Engineer: The target is DNA polymerase subunit beta from the TACK group, possibly a single domain of it: MLKEWRAWVSRIARVVGELVPSPEVYVIGSVVRGDYVGGNDVDILIVSKHVPEDLRGRGVVKALIEERANLPYYHPFEIHVLRPEEVEYYIRRAGSAVIRVK

The starting antibody Fv, numbered sequentially along each chain, is: VH: QVQLVQSGAEVKKPGASVKVSCKASGYTFTRSGIHWVRQAPGQGLEWMGYINPNSGDTKYAQNFQDRVTMTRDTSISTAYMELSRLRSDDTAVYYCARTGYRVGPGFLDYWGQGTTVTVSS VL: DIVMSQSPSSLSASVGDRVTITCKSSQSLTQYFGGLHALAWYQQKPGKSPKLLIYWGFLRASGVPDRFSGSGSGTDFTLTISSLQPEDFATYYCQQSYSGITFGQGTKLEIK

Structure prediction before any mutation:
Amino acid sequence: MLKEWRAWVSRIARVVGELVPSPEVYVIGSVVRGDYVGGNDVDILIVSKHVPEDLRGRGVVKALIEERANLPYYHPFEIHVLRPEEVEYYIRRAGSAVIRVK
Amino acid sequence: QVQLVQSGAEVKKPGASVKVSCKASGYTFTRSGIHWVRQAPGQGLEWMGYINPNSGDTKYAQNFQDRVTMTRDTSISTAYMELSRLRSDDTAVYYCARTGYRVGPGFLDYWGQGTTVTVSS
Amino acid sequence: DIVMSQSPSSLSASVGDRVTITCKSSQSLTQYFGGLHALAWYQQKPGKSPKLLIYWGFLRASGVPDRFSGSGSGTDFTLTISSLQPEDFATYYCQQSYSGITFGQGTKLEIK
């Protein structure tokens, strides 16, 4: 899955467009630099001002994305459903390894 | 291949109790809620309640609150529904069904084959 | 309790027809986002268990043919079969899961 992460991220981004209003999608971490060994996870940020503050709603959306994208139970993608004000924490932690895909 | 296999048909007299079993396979039993739904002859579907197989917590429909007990045995991946003080209008097919992990709470993606319970004097 | 009202109670149609079945809830089923509704559709053939067709108002369950689609919002929902097939002869139920679970009374679809 990690070698084909761009194809999987493209599928995830399409699913997000169906489920989340006005979405932005970012990929962060070592895979952006081509480093498939340093970290085993791909962090995907799904950002929308319509995301509720309630964590239960975010969990439902994450599970739907996994279902509709046909992700296996065990997969390397860490999906974060975020409000815009929460994005800086993740981007600051990632340093320079960020791509906007939607 | 998710399966829910229910116990066989039952014939009961008014005032008795019935206990229907539902054995799950093909998935991790504790990760999905088990719901019970009945259908009287020629009638629609009526939700009775659910159990969380991990915690054992239950919620019952108001009409069944005082007569139904839902339990489970995680060691054999089996859920149970017991209905007491049976009446002739409890004659129905009783289904177990699960909530799929990813489809969301309350959406029943796999159903048992049904258990016919006939209550007659 | 949320009441679910289906219409029609029954209908007859020919193979190839476009069929619509409606479901109305006594209160809004919108949950989390404006596009997600706590509403499902089931198909039940005589002597068989119900089969999930549609969840969250519009998402097709695994293995459900593309001719089945769900639409609607708030309190008004529609199941559409775009080109009726002989195997679609069944009773159809809507179901809310916003607060507890309530089913509609069912719509029997007969093929002429």

Analyst: Every structure and every effect on binding here is a computed prediction, not a measurement.

Engineer: Does VH arginine 102 to phenylalanine hurt binding?

Analyst: Yes, it is predicted to hurt, so Arg102 stays. Neither the start nor this variant can be placed reliably on the target, so contacts cannot explain the difference.

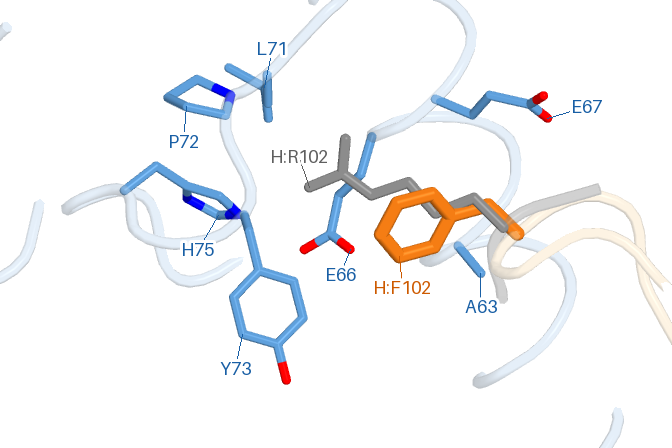
VH arginine 102 to phenylalanine, with the old side chain gray, the new one orange, and target residues including Ala63, Glu66 and Glu67 blue. Each close-up shows one of several predicted models, with close polar atoms joined by dashes; only those that persist from model to model count as bonds in the text.

Engineer: Rate VL glycine 35 to asparagine as positive, negative or null for affinity.

Analyst: Positive, by prediction, and this becomes the working design. The previously uncertain complex now has a defined arrangement, yet Asn35 makes no consistent target contact. The benefit may be indirect, perhaps from restricting the flexibility of CDR-L1.

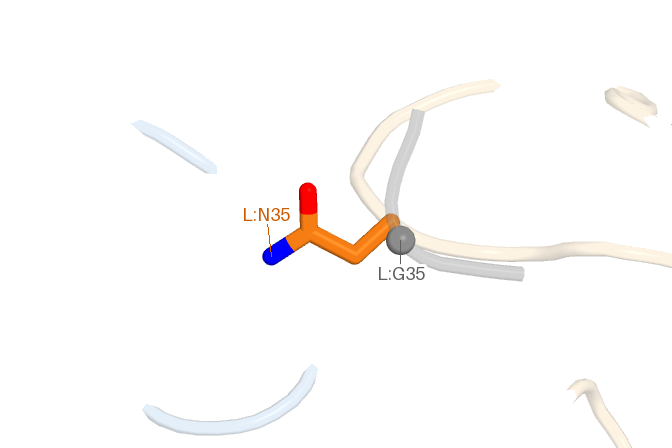
VL glycine 35 to asparagine, with no target residue near enough to draw.

Engineer: Does VL leucine 36 to isoleucine leave the target bound more firmly?

Analyst: No, far less firmly in the prediction. Leu36 only grazes target Val61 and Leu64, but with isoleucine the binder has no reliable placement. Such light contact hardly explains the loss; branching nearer the backbone may disturb CDR-L1.

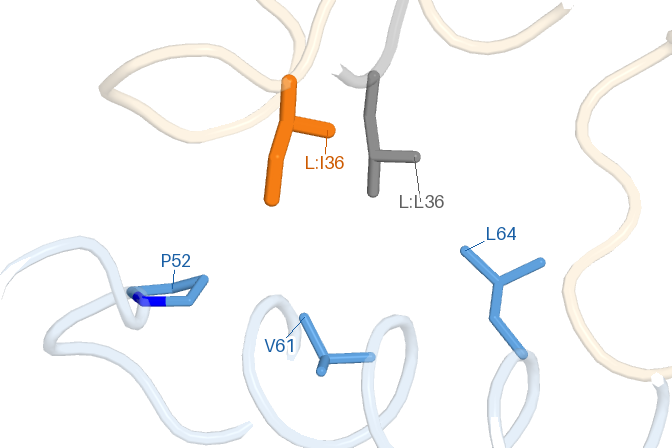
VL leucine 36 to isoleucine, with target Pro52, Val61 and Leu64.

Engineer: Does VL tryptophan 56 to valine improve affinity?

Analyst: No, predicted affinity drops sharply. Trp56 in CDR-L2 rests against Val60 and Leu64 on a target helix, and with valine the docking becomes uncertain. Valine is probably too small to cover that hydrophobic patch.

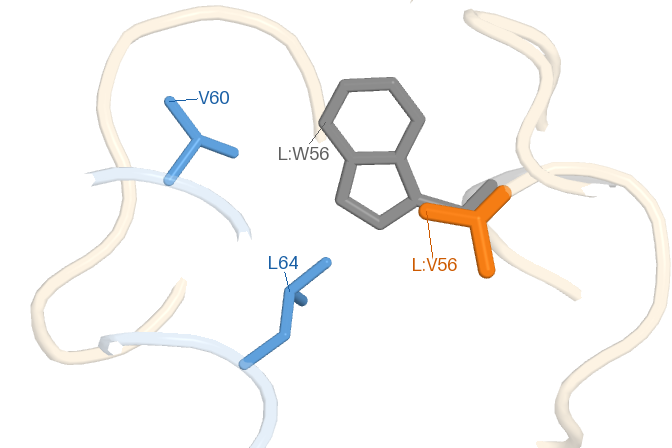
VL tryptophan 56 to valine, with target Val60 and Leu64.

Engineer: Is the VH arginine 102 to lysine variant a better binder than the working design?

Analyst: No, it is predicted to be poorer. Arg102 in CDR-H3 lies against target Ala63, Glu66 and Glu67, forms a salt bridge with Glu66, and hydrogen-bonds to the backbone of Glu66, Leu71 and Pro72. Lysine keeps the charge but gives no dependable complex, suggesting that the site needs arginine's flat spread of hydrogen-bond donors.

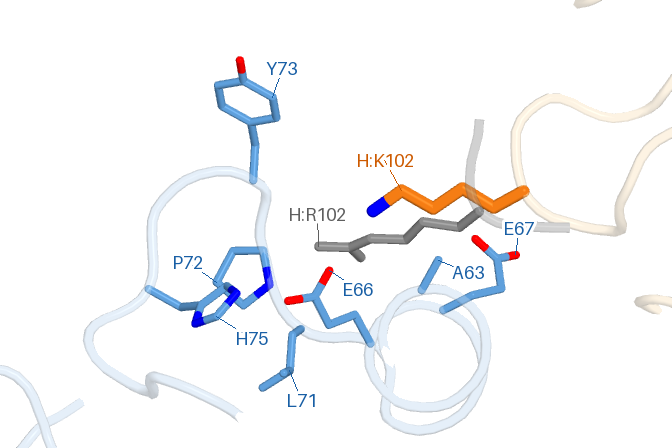
VH arginine 102 to lysine, with target residues including Glu66, Leu71 and Pro72.

Engineer: Does VH tyrosine 101 to leucine hurt binding?

Analyst: Yes, modelled binding weakens. Tyr101 sits against target Tyr73, whereas leucine finds no lasting contact. VH Arg31 also loses its packing with Tyr73, and VH Arg102 loses its contact with target Ala63 and its hydrogen bond to the Glu66 backbone. The aromatic ring seems to help seat its neighbours.

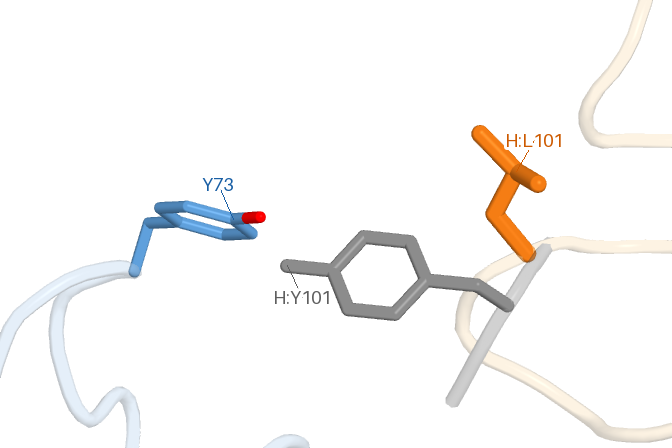
VH tyrosine 101 to leucine, with target Tyr73.

Engineer: How does VL tyrosine 55 to lysine rate for affinity?

Analyst: Strongly negative, as computed. Tyr55, a framework residue, hydrogen-bonds to target Arg68, and the lysine variant has no clear binding arrangement. Losing that bond while bringing a positive charge near an arginine is a plausible cause.

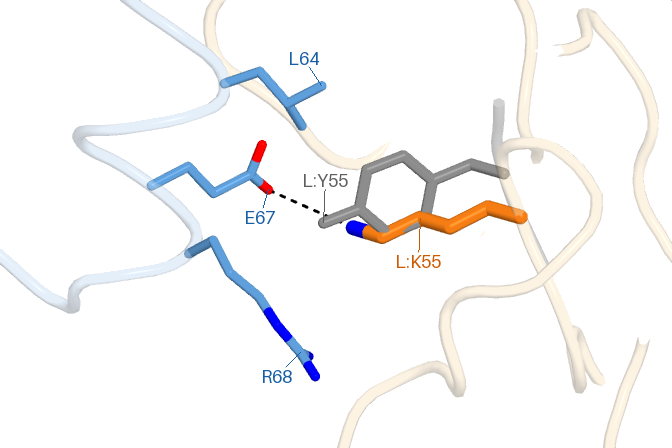
VL tyrosine 55 to lysine, with target Leu64, Glu67 and Arg68.

Engineer: With VL Asn35 in place, does VH arginine 102 to phenylalanine hold the target more firmly?

Analyst: No, the predicted hold is weaker, and the placement is uncertain. Phenylalanine offers bulk but cannot reproduce arginine's salt bridge to target Glu66 or its bonds to the target backbone, which likely accounts for the loss.

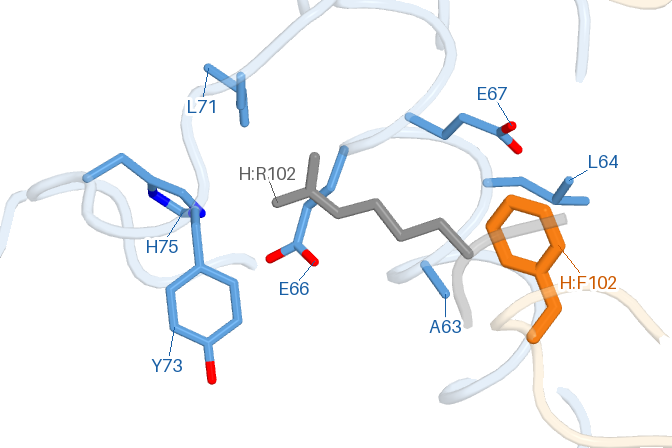
VH arginine 102 to phenylalanine, with target residues including Ala63, Glu66 and Leu71.

Engineer: Does VL glycine 34 to methionine improve affinity?

Analyst: No, expected affinity drops. Gly34 has no stable target contact, and methionine merely brushes target His50. A long, flexible side chain may cost more to accommodate in CDR-L1 than that touch repays.

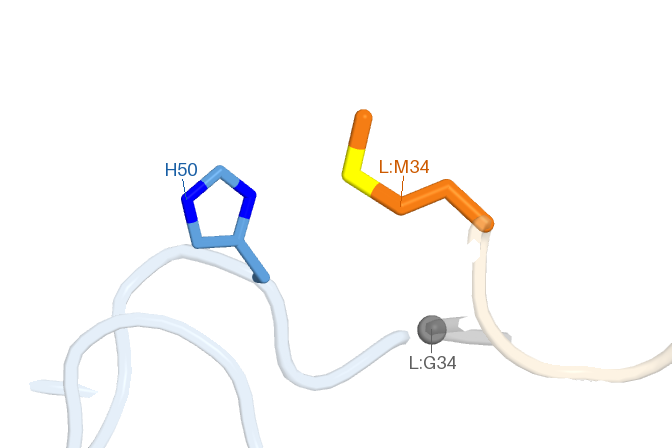
VL glycine 34 to methionine near target His50, with the old binder overlaid on the new pose.

Engineer: Does VH valine 103 to serine make a better binder?

Analyst: No, the two are predicted to be on par, so the working design keeps valine. Either side chain only skims target Leu64 and Glu67. VL Tyr55 gains a hydrogen bond to Glu67, without evident benefit.

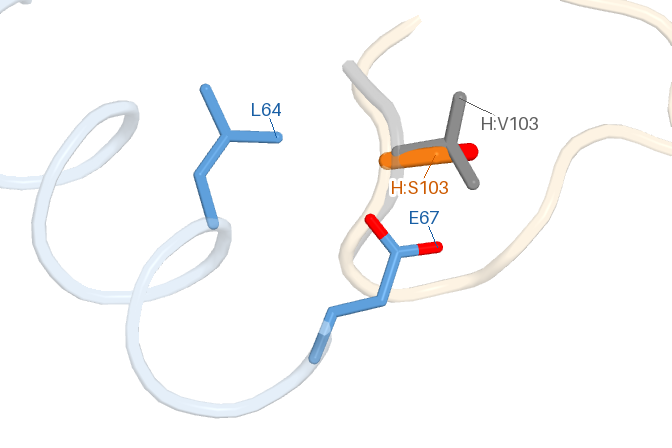
VH valine 103 to serine, with target Leu64 and Glu67.

Engineer: Does VL tyrosine 32 to phenylalanine hurt binding?

Analyst: Yes, the predicted harm is large. Tyr32 in CDR-L1 lies against target Gly57 and Val60, and without its hydroxyl the complex is no longer well defined. The tyrosine shows no hydrogen bond to the target, so the contacts leave the hydroxyl's importance unexplained.

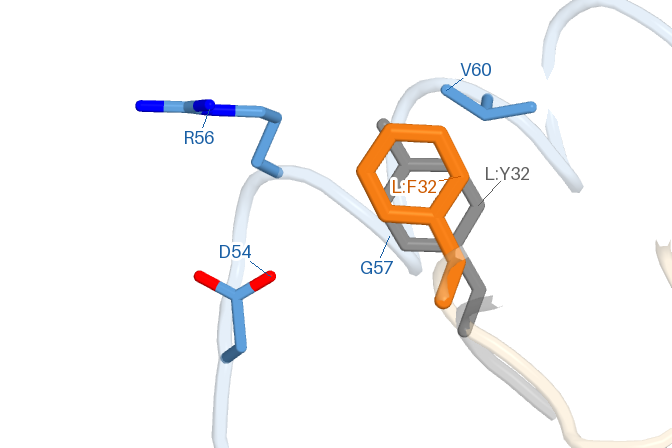
VL tyrosine 32 to phenylalanine, with target Asp54, Arg56, Gly57 and Val60.

Engineer: Is VL phenylalanine 33 to leucine positive, negative or null for affinity?

Analyst: Positive in the prediction, and the replacement joins the working design. Phe33 contacts target Val20, Pro21, His50, Val51, Pro52 and Val61. Leucine gives up Val51 and Pro52 and keeps the rest. A smaller aliphatic group may fit this largely hydrophobic spot more comfortably, despite touching less of it.

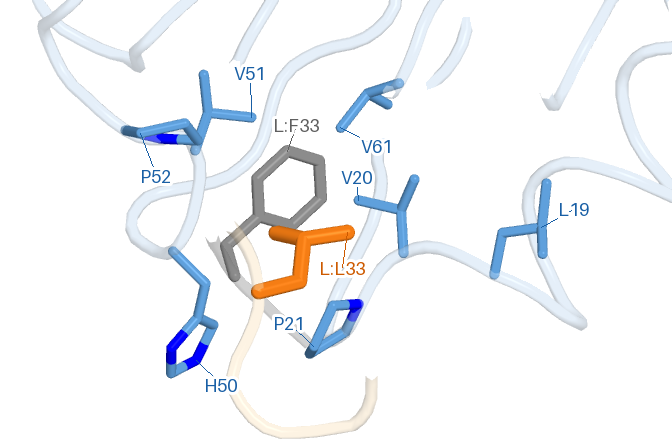
VL phenylalanine 33 to leucine, with target residues including Val20, Pro21, His50 and Val61.

Engineer: Is the target bound more firmly after VL glycine 34 to proline?

Analyst: Yes, more firmly as modelled, and proline is carried forward. Where glycine makes no regular contact, Pro34 nestles against target Pro21 and His50. Given methionine's result here, the compact ring or its stiffening of the loop probably matters more than added bulk.

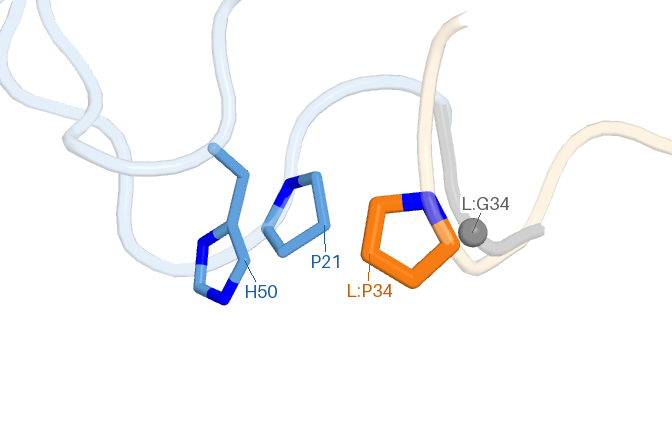
VL glycine 34 to proline, with target Pro21 and His50.

Engineer: Does VH valine 103 to methionine improve affinity?

Analyst: Yes, predicted affinity improves, and Met103 enters the working design. Both residues lean on target Glu67. VL Tyr55 now packs against and hydrogen-bonds to Glu67, while VH Arg102 loses its packing with target Leu71. The serine variant gains the same hydrogen bond without improving, so better packing around Glu67 is the likelier explanation.

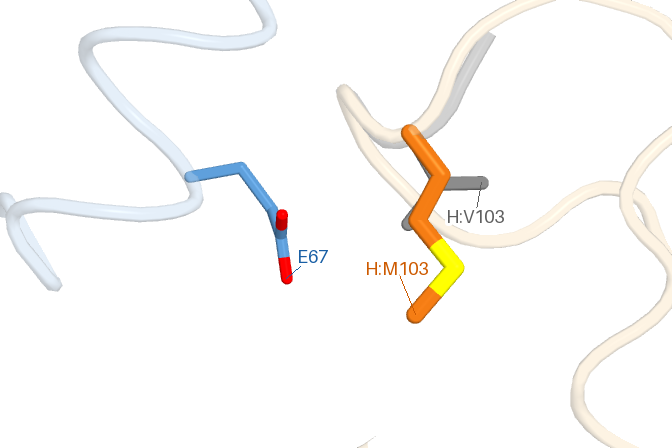
VH valine 103 to methionine, with target Glu67.

Engineer: Is the VL phenylalanine 58 to arginine variant a better binder than the working design?

Analyst: No, they are computed to be about level, and Phe58 stays. In CDR-L2 it lightly touches target Glu18 and Leu19. Arginine hydrogen-bonds to the Glu18 backbone, and VL Leu33 gains contact with target Pro21. The cost of ordering and desolvating arginine may cancel those gains.

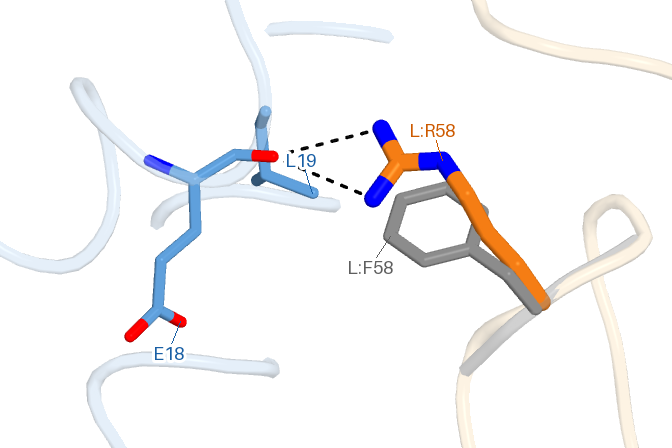
VL phenylalanine 58 to arginine, with target Glu18 and Leu19.

Engineer: Which design is best overall?

Analyst: The one carrying VL Leu33, Pro34 and Asn35 with VH Met103. It is predicted to bind far better than the start, with a confidently modelled interface: VH: QVQLVQSGAEVKKPGASVKVSCKASGYTFTRSGIHWVRQAPGQGLEWMGYINPNSGDTKYAQNFQDRVTMTRDTSISTAYMELSRLRSDDTAVYYCARTGYRMGPGFLDYWGQGTTVTVSS VL: DIVMSQSPSSLSASVGDRVTITCKSSQSLTQYLPNLHALAWYQQKPGKSPKLLIYWGFLRASGVPDRFSGSGSGTDFTLTISSLQPEDFATYYCQQSYSGITFGQGTKLEIK

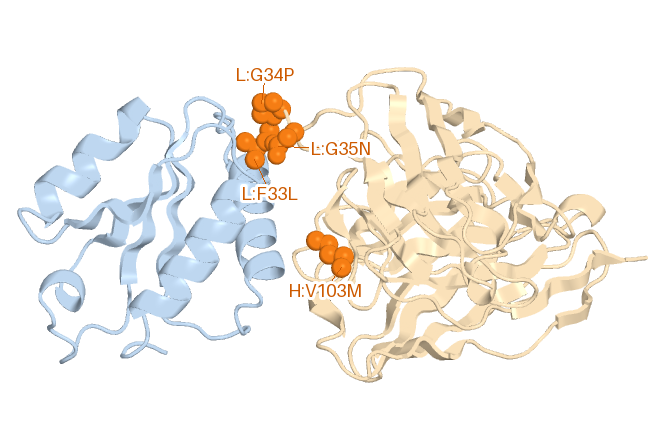
The whole final complex, with the target pale blue, the binder pale orange, and side chains that differ from the start as orange spheres.

Engineer: What does this target want from a binder?

Analyst: The predictions favor hydrophobic cover over target Val60 and Leu64, supplied by VL Tyr32, Leu36, Trp56 and Leu59 and VH Pro105. They favor arginine at VH 102 for target Glu66 and the nearby backbone, with VH Tyr101 and Arg31 against target Tyr73. VH Met103 and VL Tyr55 meet target Glu67, and Tyr55 also bonds to target Arg68.

In CDR-L1 they favor compact nonpolar residues, Leu33 and Pro34, against the target loops bearing Val20, Pro21 and His50. They also favor VL Asn35, which hydrogen-bonds to the target Leu19 backbone in the final model. VL 58 accepts phenylalanine or arginine.

They disfavor lysine or phenylalanine at VH 102, leucine at VH 101 and methionine at VL 34. The largest predicted losses come in VL, from valine at 56, lysine at 55, and two seemingly conservative replacements, isoleucine at 36 and phenylalanine at 32.